A binder for this site on NrdH-redoxin from Alkalicoccus must cover exposed aromatic and aliphatic side chains while accommodating the acidic, basic and amide groups around them. Burying nonpolar surface is generally favorable, but a charged group stripped of water needs a partner in return. All structures and outcomes described here come from computation, and none has been measured in the laboratory.

The target sequence is: MSVRLYTTNDCIECNFVKQALDARGVPYEVRNVREDAQYQEEVEALGYLGVPVMVYQGEAVKGMVPELEALIEKAAADQAE

The starting design, a 72-residue minibinder, is: QHHQTLAEVDEEARRIGRRMRRMVLRMIRRQKAAGGSAKSRRTVRALRKRLRNVKKMVRAYRRKKRAEAQQQ

The predicted pose of the binder on its target:
Amino acid sequence: MSVRLYTTNDCIECNFVKQALDARGVPYEVRNVREDAQYQEEVEALGYLGVPVMVYQGEAVKGMVPELEALIEKAAADQAE
Amino acid sequence: QHHQTLAEVDEEARRIGRRMRRMVLRMIRRQKAAGGSAKSRRTVRALRKRLRNVKKMVRAYRRKKRAEAQQQ
Repeated sequence: MSVRLYTTNDCIECNFVKQALDARGVPYEVRNVREDAQYQEEVEALGYLGVPVMVYQGEAVKGMVPELEALIEKAAADQAE
Repeated sequence: QHHQTLAEVDEEARRIGRRMRRMVLRMIRRQKAAGGSAKSRRTVRALRKRLRNVKKMVRAYRRKKRAEAQQQ
């Protein structure tokens, strides 16, 4: 089970979310929407128009909102097993 | 094709900085509530490093976006 993080070029919020995942020891796959049009289609299918979007265990959250930090902590707790 | 004024860049940078700081401060609080283990203390130190760097990140972003706005 892994985290997917949708990003774009020159995205300070995306880079900060990466730093938060790194600080919590959570491995993640980056999907940069500028590298593959399919990634933008995936973001839109999740109901969003922009990034960062984190997906873990079927849960998706856009932006640096409390729900995102909760999802990071859920992923981090699962890594402690 | 939307372009940003310098004032809009500054306001955006301030909003982003507030969100970044709030996010990392909550993560630190959660980690401290989990206890004082060596792993937890290392995590808090890593998060505090990110917190100290927020201002630098936002300044660099603001400079770049202001330069882009002036080139348009």

Two binder helices face the target. On helix 1, Ile16, Met20, Met23 and Val24 lie against a nonpolar patch formed by target Ile12, Phe16, Met64 and Leu68, while binder Arg19 and Arg26 pair with target Glu13 and Glu69. Helix 2 runs from target Arg24, past Gln19 and Phe16, to Asp10. Each mutant is made from, and compared with, the incumbent, meaning the best design so far. Its mutations are carried forward only if it replaces that design.

The first mutant combines Met23 to Phe with Met57 to Leu and is predicted to bind far worse. On helix 1, the new ring keeps methionine's contacts with target Phe16, Met64 and Leu68 and adds Ala20 and Glu69. On helix 2, leucine retains target Phe16 but gives up Ile12 and Gln19. Added contacts at one position evidently do not ensure a better interface, although neither mutation can be blamed alone.

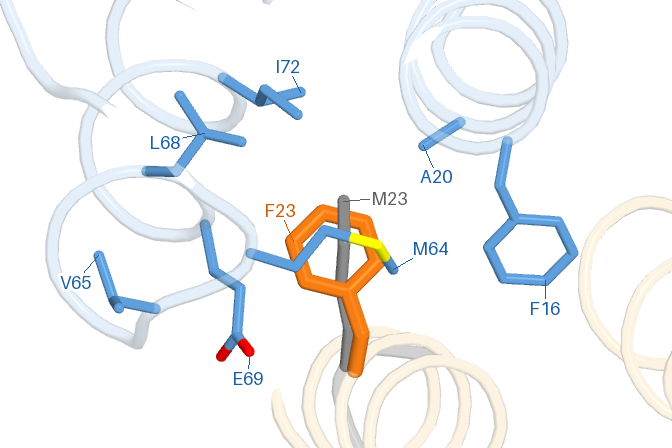
Binder Met23 to Phe is shown with the old side chain in gray, the new one in orange, and target residues, including Phe16, Met64 and Leu68, in blue. Here and below, any dashes link polar atoms that lie close in one sampled model; the description keeps to bonds found in a majority of the models.

Ile16 to Leu, on helix 1, is expected to give a weaker binder. Isoleucine rests against target Ile12, whereas leucine lies against Glu13. Moving the branch point apparently trades a well-matched nonpolar neighbor for an acidic one.

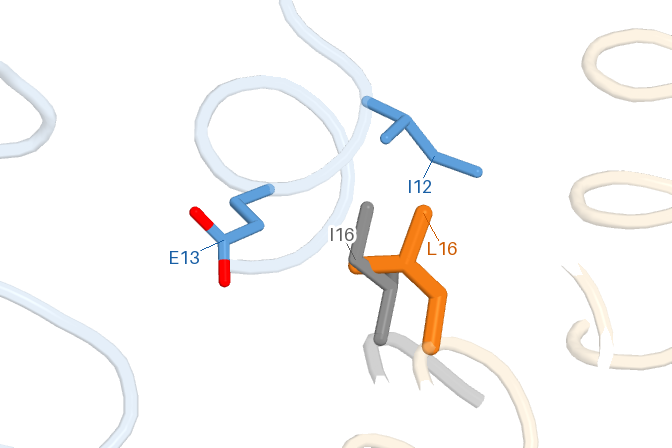
Binder Ile16 to Leu is shown beside target Ile12 and Glu13.

With Val24 to Ile and Arg26 to Ala, both on helix 1, predicted binding is essentially unchanged, and the incumbent stays. Isoleucine still meets target Phe16, while alanine forfeits the salt bridge to target Glu69, and binder Met20 leaves target Ile12. Either the bridge contributes little or the two mutations offset each other.

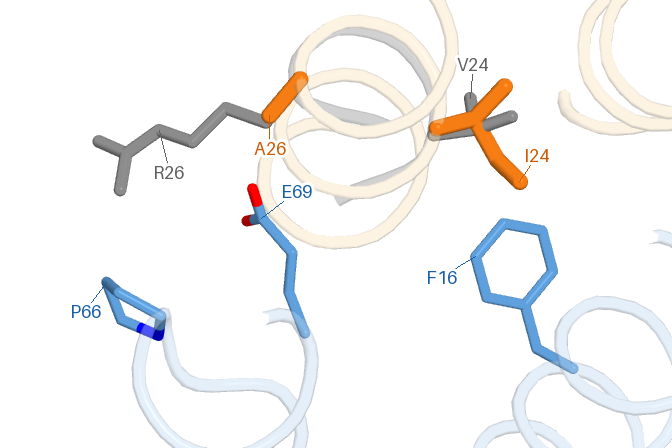
Binder Val24 to Ile and Arg26 to Ala appear with target Phe16, Pro66 and Glu69.

Changing Tyr61 to Gly on helix 2 yields a mutant predicted to bind much worse. Tyrosine covers target Ile12, and without it the binder has no reliably modelled placement. Glycine both removes that cover and tends to destabilize helices, so either effect could be responsible.

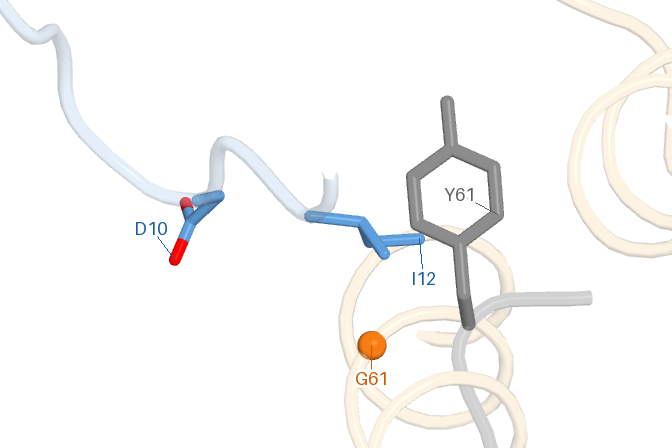
Binder Tyr61 to Gly is drawn near target Asp10 and Ile12.

The mutant pairing Ile16 to Met with Arg19 to Ala is expected to be a far weaker binder. In the incumbent, these helix 1 residues contact target Ile12 and Met64 and form the salt bridge to Glu13. The mutant complex is too uncertain to show what replaces those interactions or which mutation matters more.

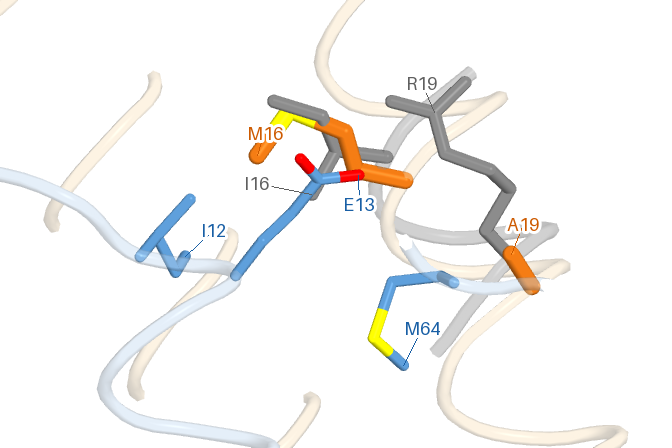
Binder Ile16 to Met and Arg19 to Ala are shown with target Ile12, Glu13 and Met64.

A mutant carrying only Ile16 to Phe is predicted to bind far worse. No dependable binding geometry emerges, but the ring may fit poorly where isoleucine meets target Ile12. Together with the leucine result, this suggests that shape matters here as well as hydrophobicity.

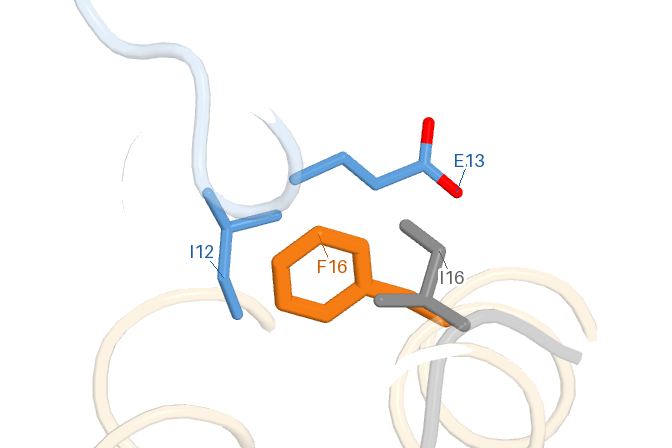
Binder Ile16 to Phe is superimposed on the incumbent's pose, beside target Ile12 and Glu13.

Arg19 to Lys, on helix 1, gives a design that is predicted to bind better and becomes the incumbent. Like arginine, lysine forms a salt bridge with target Glu13 and lies against Met64. A positive charge on an aliphatic stem suits both neighbors, but the unchanged contacts do not explain the preference for lysine.

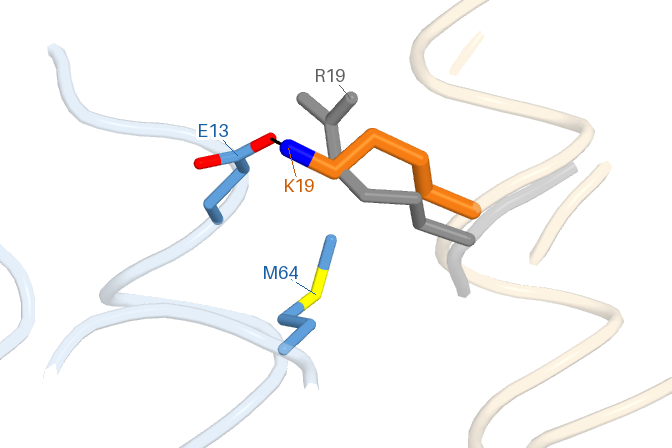
Binder Arg19 to Lys appears with target Glu13 and Met64.

In this Lys19 background, Val24 to Thr is expected to make a much weaker binder. Valine on helix 1 sits against the ring of target Phe16, which threonine only grazes. The two side chains are similar in size, so the likely cost is a hydroxyl replacing a methyl group in nonpolar surroundings. That reading fits the apparent tolerance of isoleucine here.

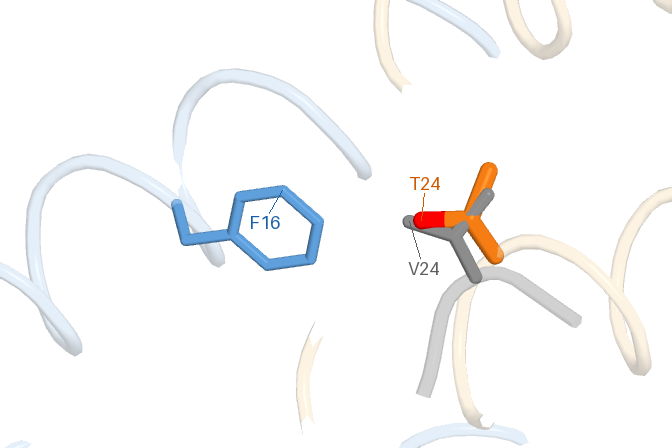
Binder Val24 to Thr is shown next to target Phe16.

When Arg30 to Val on helix 1 accompanies Lys64 to His on helix 2, the mutant is predicted to bind far worse. The incumbent's Arg30 hydrogen-bonds to the backbone of target Pro66 and contacts Ala70, whereas valine merely brushes target Glu73. Histidine loses lysine's salt bridge to target Asp10 and finds no stable partner. Polar contacts thus disappear at both ends of the interface, and their costs cannot be separated.

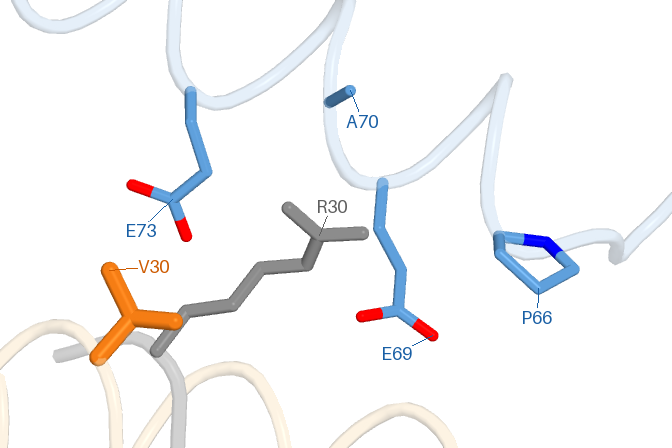
Binder Arg30 to Val is drawn with target Pro66, Glu69, Ala70 and Glu73.

A far weaker binder is expected from Met23 to Phe combined with Met27 to Glu, both on helix 1. In the incumbent, Met23 contacts target Phe16, Met64 and Glu69, and binder Met27 lies among target Ala20, Arg24, Glu69 and Ile72. The mutant cannot be placed with confidence. A partly buried carboxylate near target Glu69 could be costly, but the phenylalanine may also contribute.

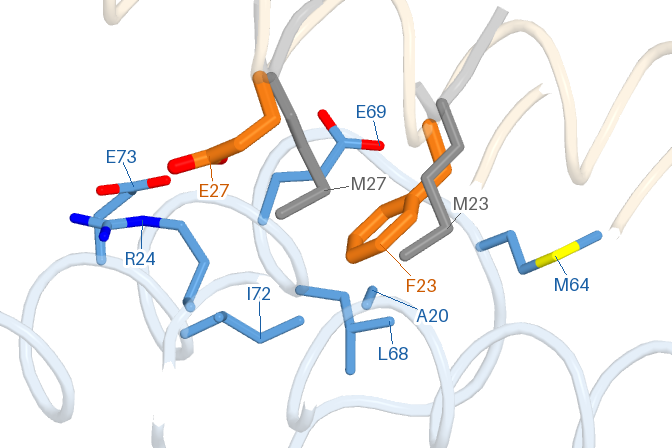
Binder Met23 to Phe and Met27 to Glu are overlaid on the incumbent's pose, near target Ala20, Arg24, Met64, Glu69 and Ile72.

With Met27 to Lys alone, the design is predicted to bind much worse. Lysine forms salt bridges with target Glu69 and Glu73, but also brings its positive charge close to target Arg24. Binder Thr43 loses contact with that arginine, and binder Arg26 no longer rests against target Glu69. The new ion pairs probably cannot repay the repulsion and lost packing, suggesting that this position favors an uncharged side chain.

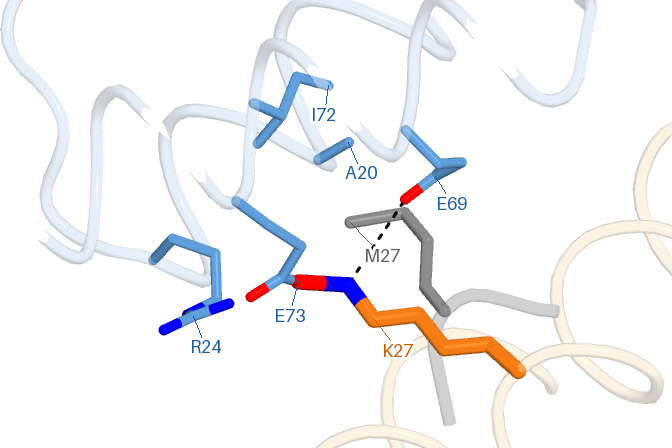
Binder Met27 to Lys is shown among target Ala20, Arg24, Glu69, Ile72 and Glu73.

The Thr43 to Asp mutant, altered on helix 2, is expected to be a stronger binder and takes over as incumbent. Aspartate preserves threonine's contact with target Arg24 and adds a salt bridge. Binder Gln31 also comes to rest against this arginine, while binder Lys39 brings a like charge near it. The complementary charge of aspartate plausibly outweighs that repulsion.

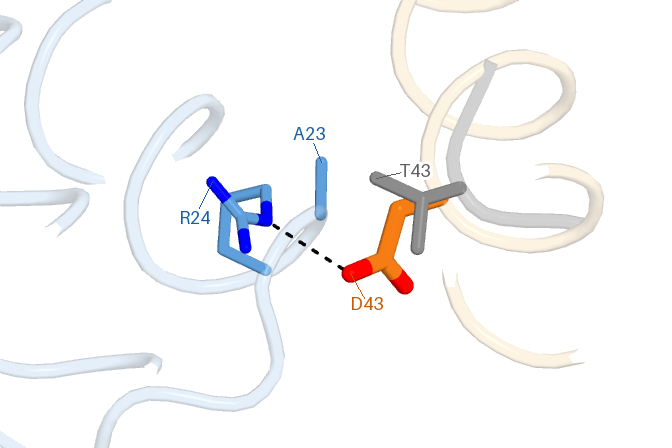
Binder Thr43 to Asp appears beside target Ala23 and Arg24.

Val58 to Ile, added to the design with Lys19 and Asp43, leaves predicted binding about the same and is not retained. Both side chains make only glancing contact with target Ile12 from helix 2, so the extra carbon seems to have little to act on.

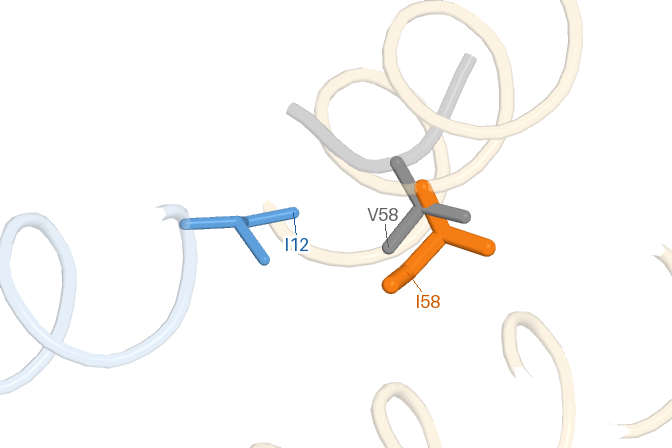
Binder Val58 to Ile is drawn with target Ile12.

Together, Ile16 to Leu and Met23 to Lys produce a mutant predicted to bind far worse. Lysine abandons target Phe16 and pairs with Glu13 while staying against Met64, and leucine scarcely reaches target Ile12. The binder shifts, losing the salt bridge between its Arg26 and target Glu69. A charge facing the nonpolar patch may drive this rearrangement, although the leucine mutation is already unfavorable alone.

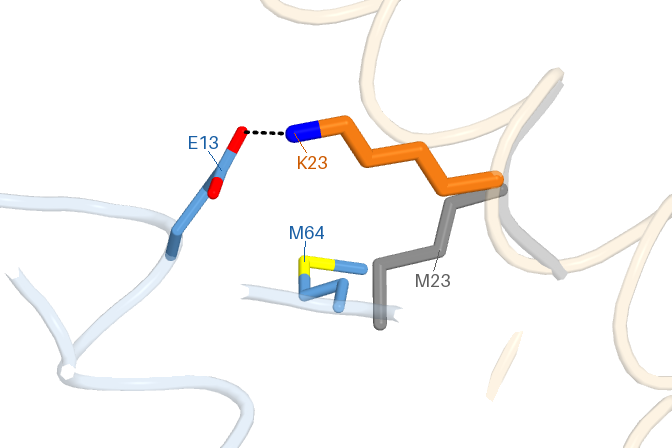
Binder Met23 to Lys is shown near target Glu13 and Met64, with the incumbent superimposed on the mutant's pose.

On helix 2, Asn53 to Leu with Met57 to Ile is expected to give a much weaker binder. Binder position 53 stays at the fringe of target Gln19. Methionine, however, spans target Ile12, Asn15, Phe16 and Gln19, of which isoleucine keeps only Ile12. This resembles the loss of reach with leucine at position 57 and suggests a need for a long, flexible chain, though neither substitution is tested alone.

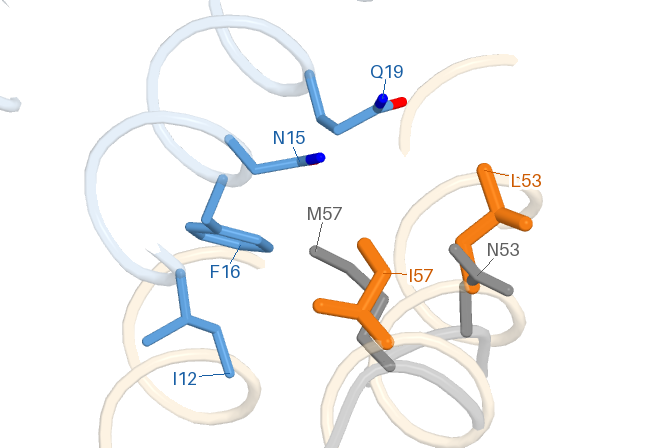
Binder Asn53 to Leu and Met57 to Ile appear with target Ile12, Asn15, Phe16 and Gln19.

The mutant with Arg26 to Gly and Val54 to Leu is predicted to bind worse. Glycine removes the salt bridge to target Glu69, while leucine on helix 2 contacts target Phe16 as valine does. The earlier mutant with alanine at position 26 loses the same bridge without a net penalty, so a loosened helix 1 or an awkward fit of leucine may be involved.

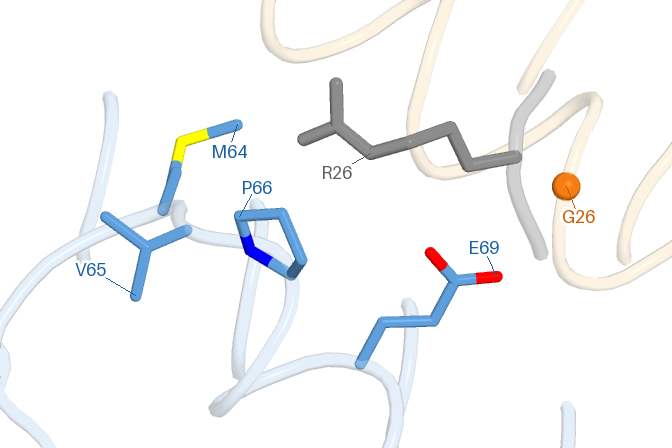
Binder Arg26 to Gly is shown near target Met64, Val65, Pro66 and Glu69.

Combining Arg50 to Leu with Val54 to Ile, a turn apart on helix 2, is expected to give a stronger binder, and both mutations are kept. Arginine lies against target Gln19, whereas leucine also reaches target Phe16 and Ala20, and isoleucine maintains the neighboring contact with that ring. Binder Lys19 loses its salt bridge to target Glu13, and binder Met27 leaves target Ala20. Fuller nonpolar cover of the ring probably compensates, but the credit belongs to the pair.

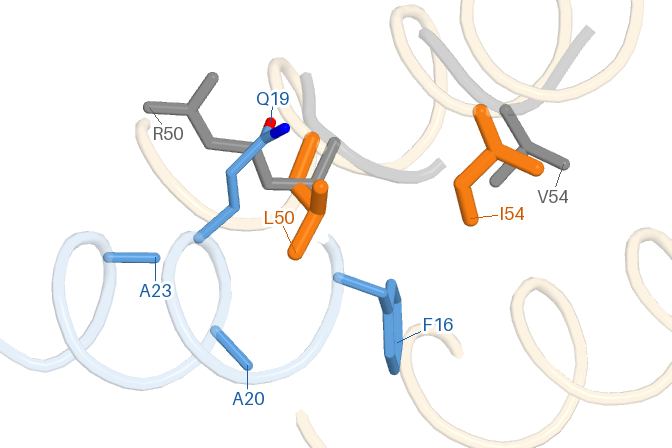
Binder Arg50 to Leu and Val54 to Ile are drawn with target Phe16, Gln19, Ala20 and Ala23.

Made from this new incumbent, the Leu50 to Tyr mutant is predicted to bind worse. Tyrosine retains leucine's contacts and adds a hydrogen bond to the backbone of target Phe16. However, binder Ile54 comes away from that residue, and binder Arg26 and Met27 lose their packing against target Glu69 and Arg24, respectively. The bulkier side chain seems to gain its hydrogen bond at the expense of the surrounding fit.

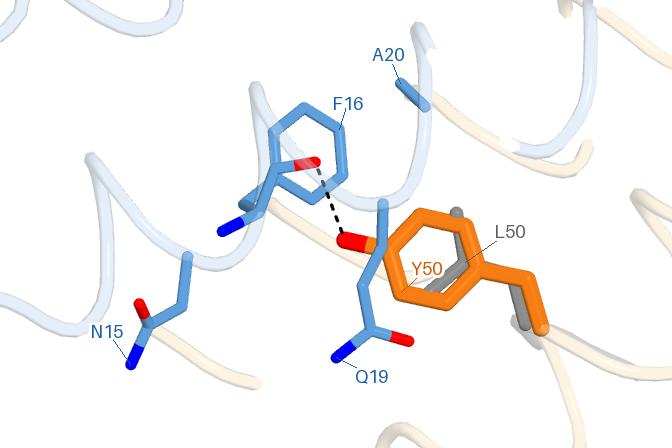
Binder Leu50 to Tyr is shown with target Asn15, Phe16, Gln19 and Ala20.

The best design overall carries Arg19 to Lys, Thr43 to Asp, Arg50 to Leu and Val54 to Ile. It is predicted to bind far better than the starting design, and its interface is modelled with confidence.

Its sequence is: QHHQTLAEVDEEARRIGRKMRRMVLRMIRRQKAAGGSAKSRRDVRALRKLLRNIKKMVRAYRRKKRAEAQQQ

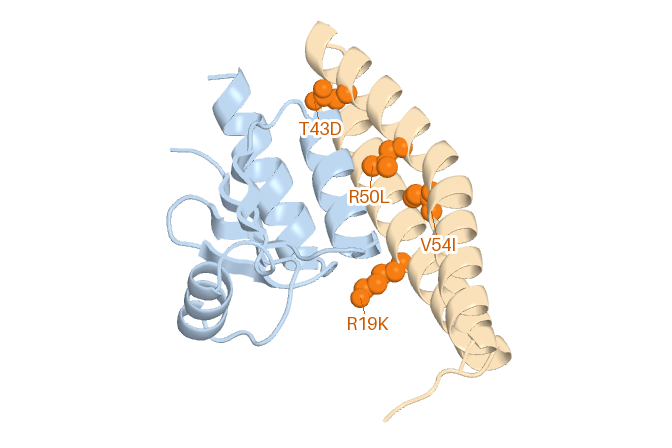
The whole final complex is shown with the target in pale blue, the binder in pale orange, and side chains that differ from the start as orange spheres.

The predictions favor a closely fitted nonpolar core over target Ile12, Phe16 and Met64. Binder Met20, Met23, Val24, Leu50, Ile54 and Met57 surround the phenylalanine, while binder Ile16 and Tyr61 cover the isoleucine. Single mutations support isoleucine at binder position 16, a small nonpolar residue at 24, methionine over lysine at 27, leucine over tyrosine at 50, and keeping the tyrosine at 61. The case for methionine at 23 and 57, and for isoleucine at 54, rests on paired mutations.

At the rim, the predictions favor aspartate at binder position 43, opposite target Arg24, and lysine at binder position 19, beside target Met64. They also favor retaining the long basic side chains at binder positions 30 and 64, which are tested only together. They disfavor polar or charged groups in the core, glycine in the contacting helices, and aromatic rings where aliphatic chains already fit. An added salt bridge or hydrogen bond is expected to help most where it leaves the surrounding packing intact.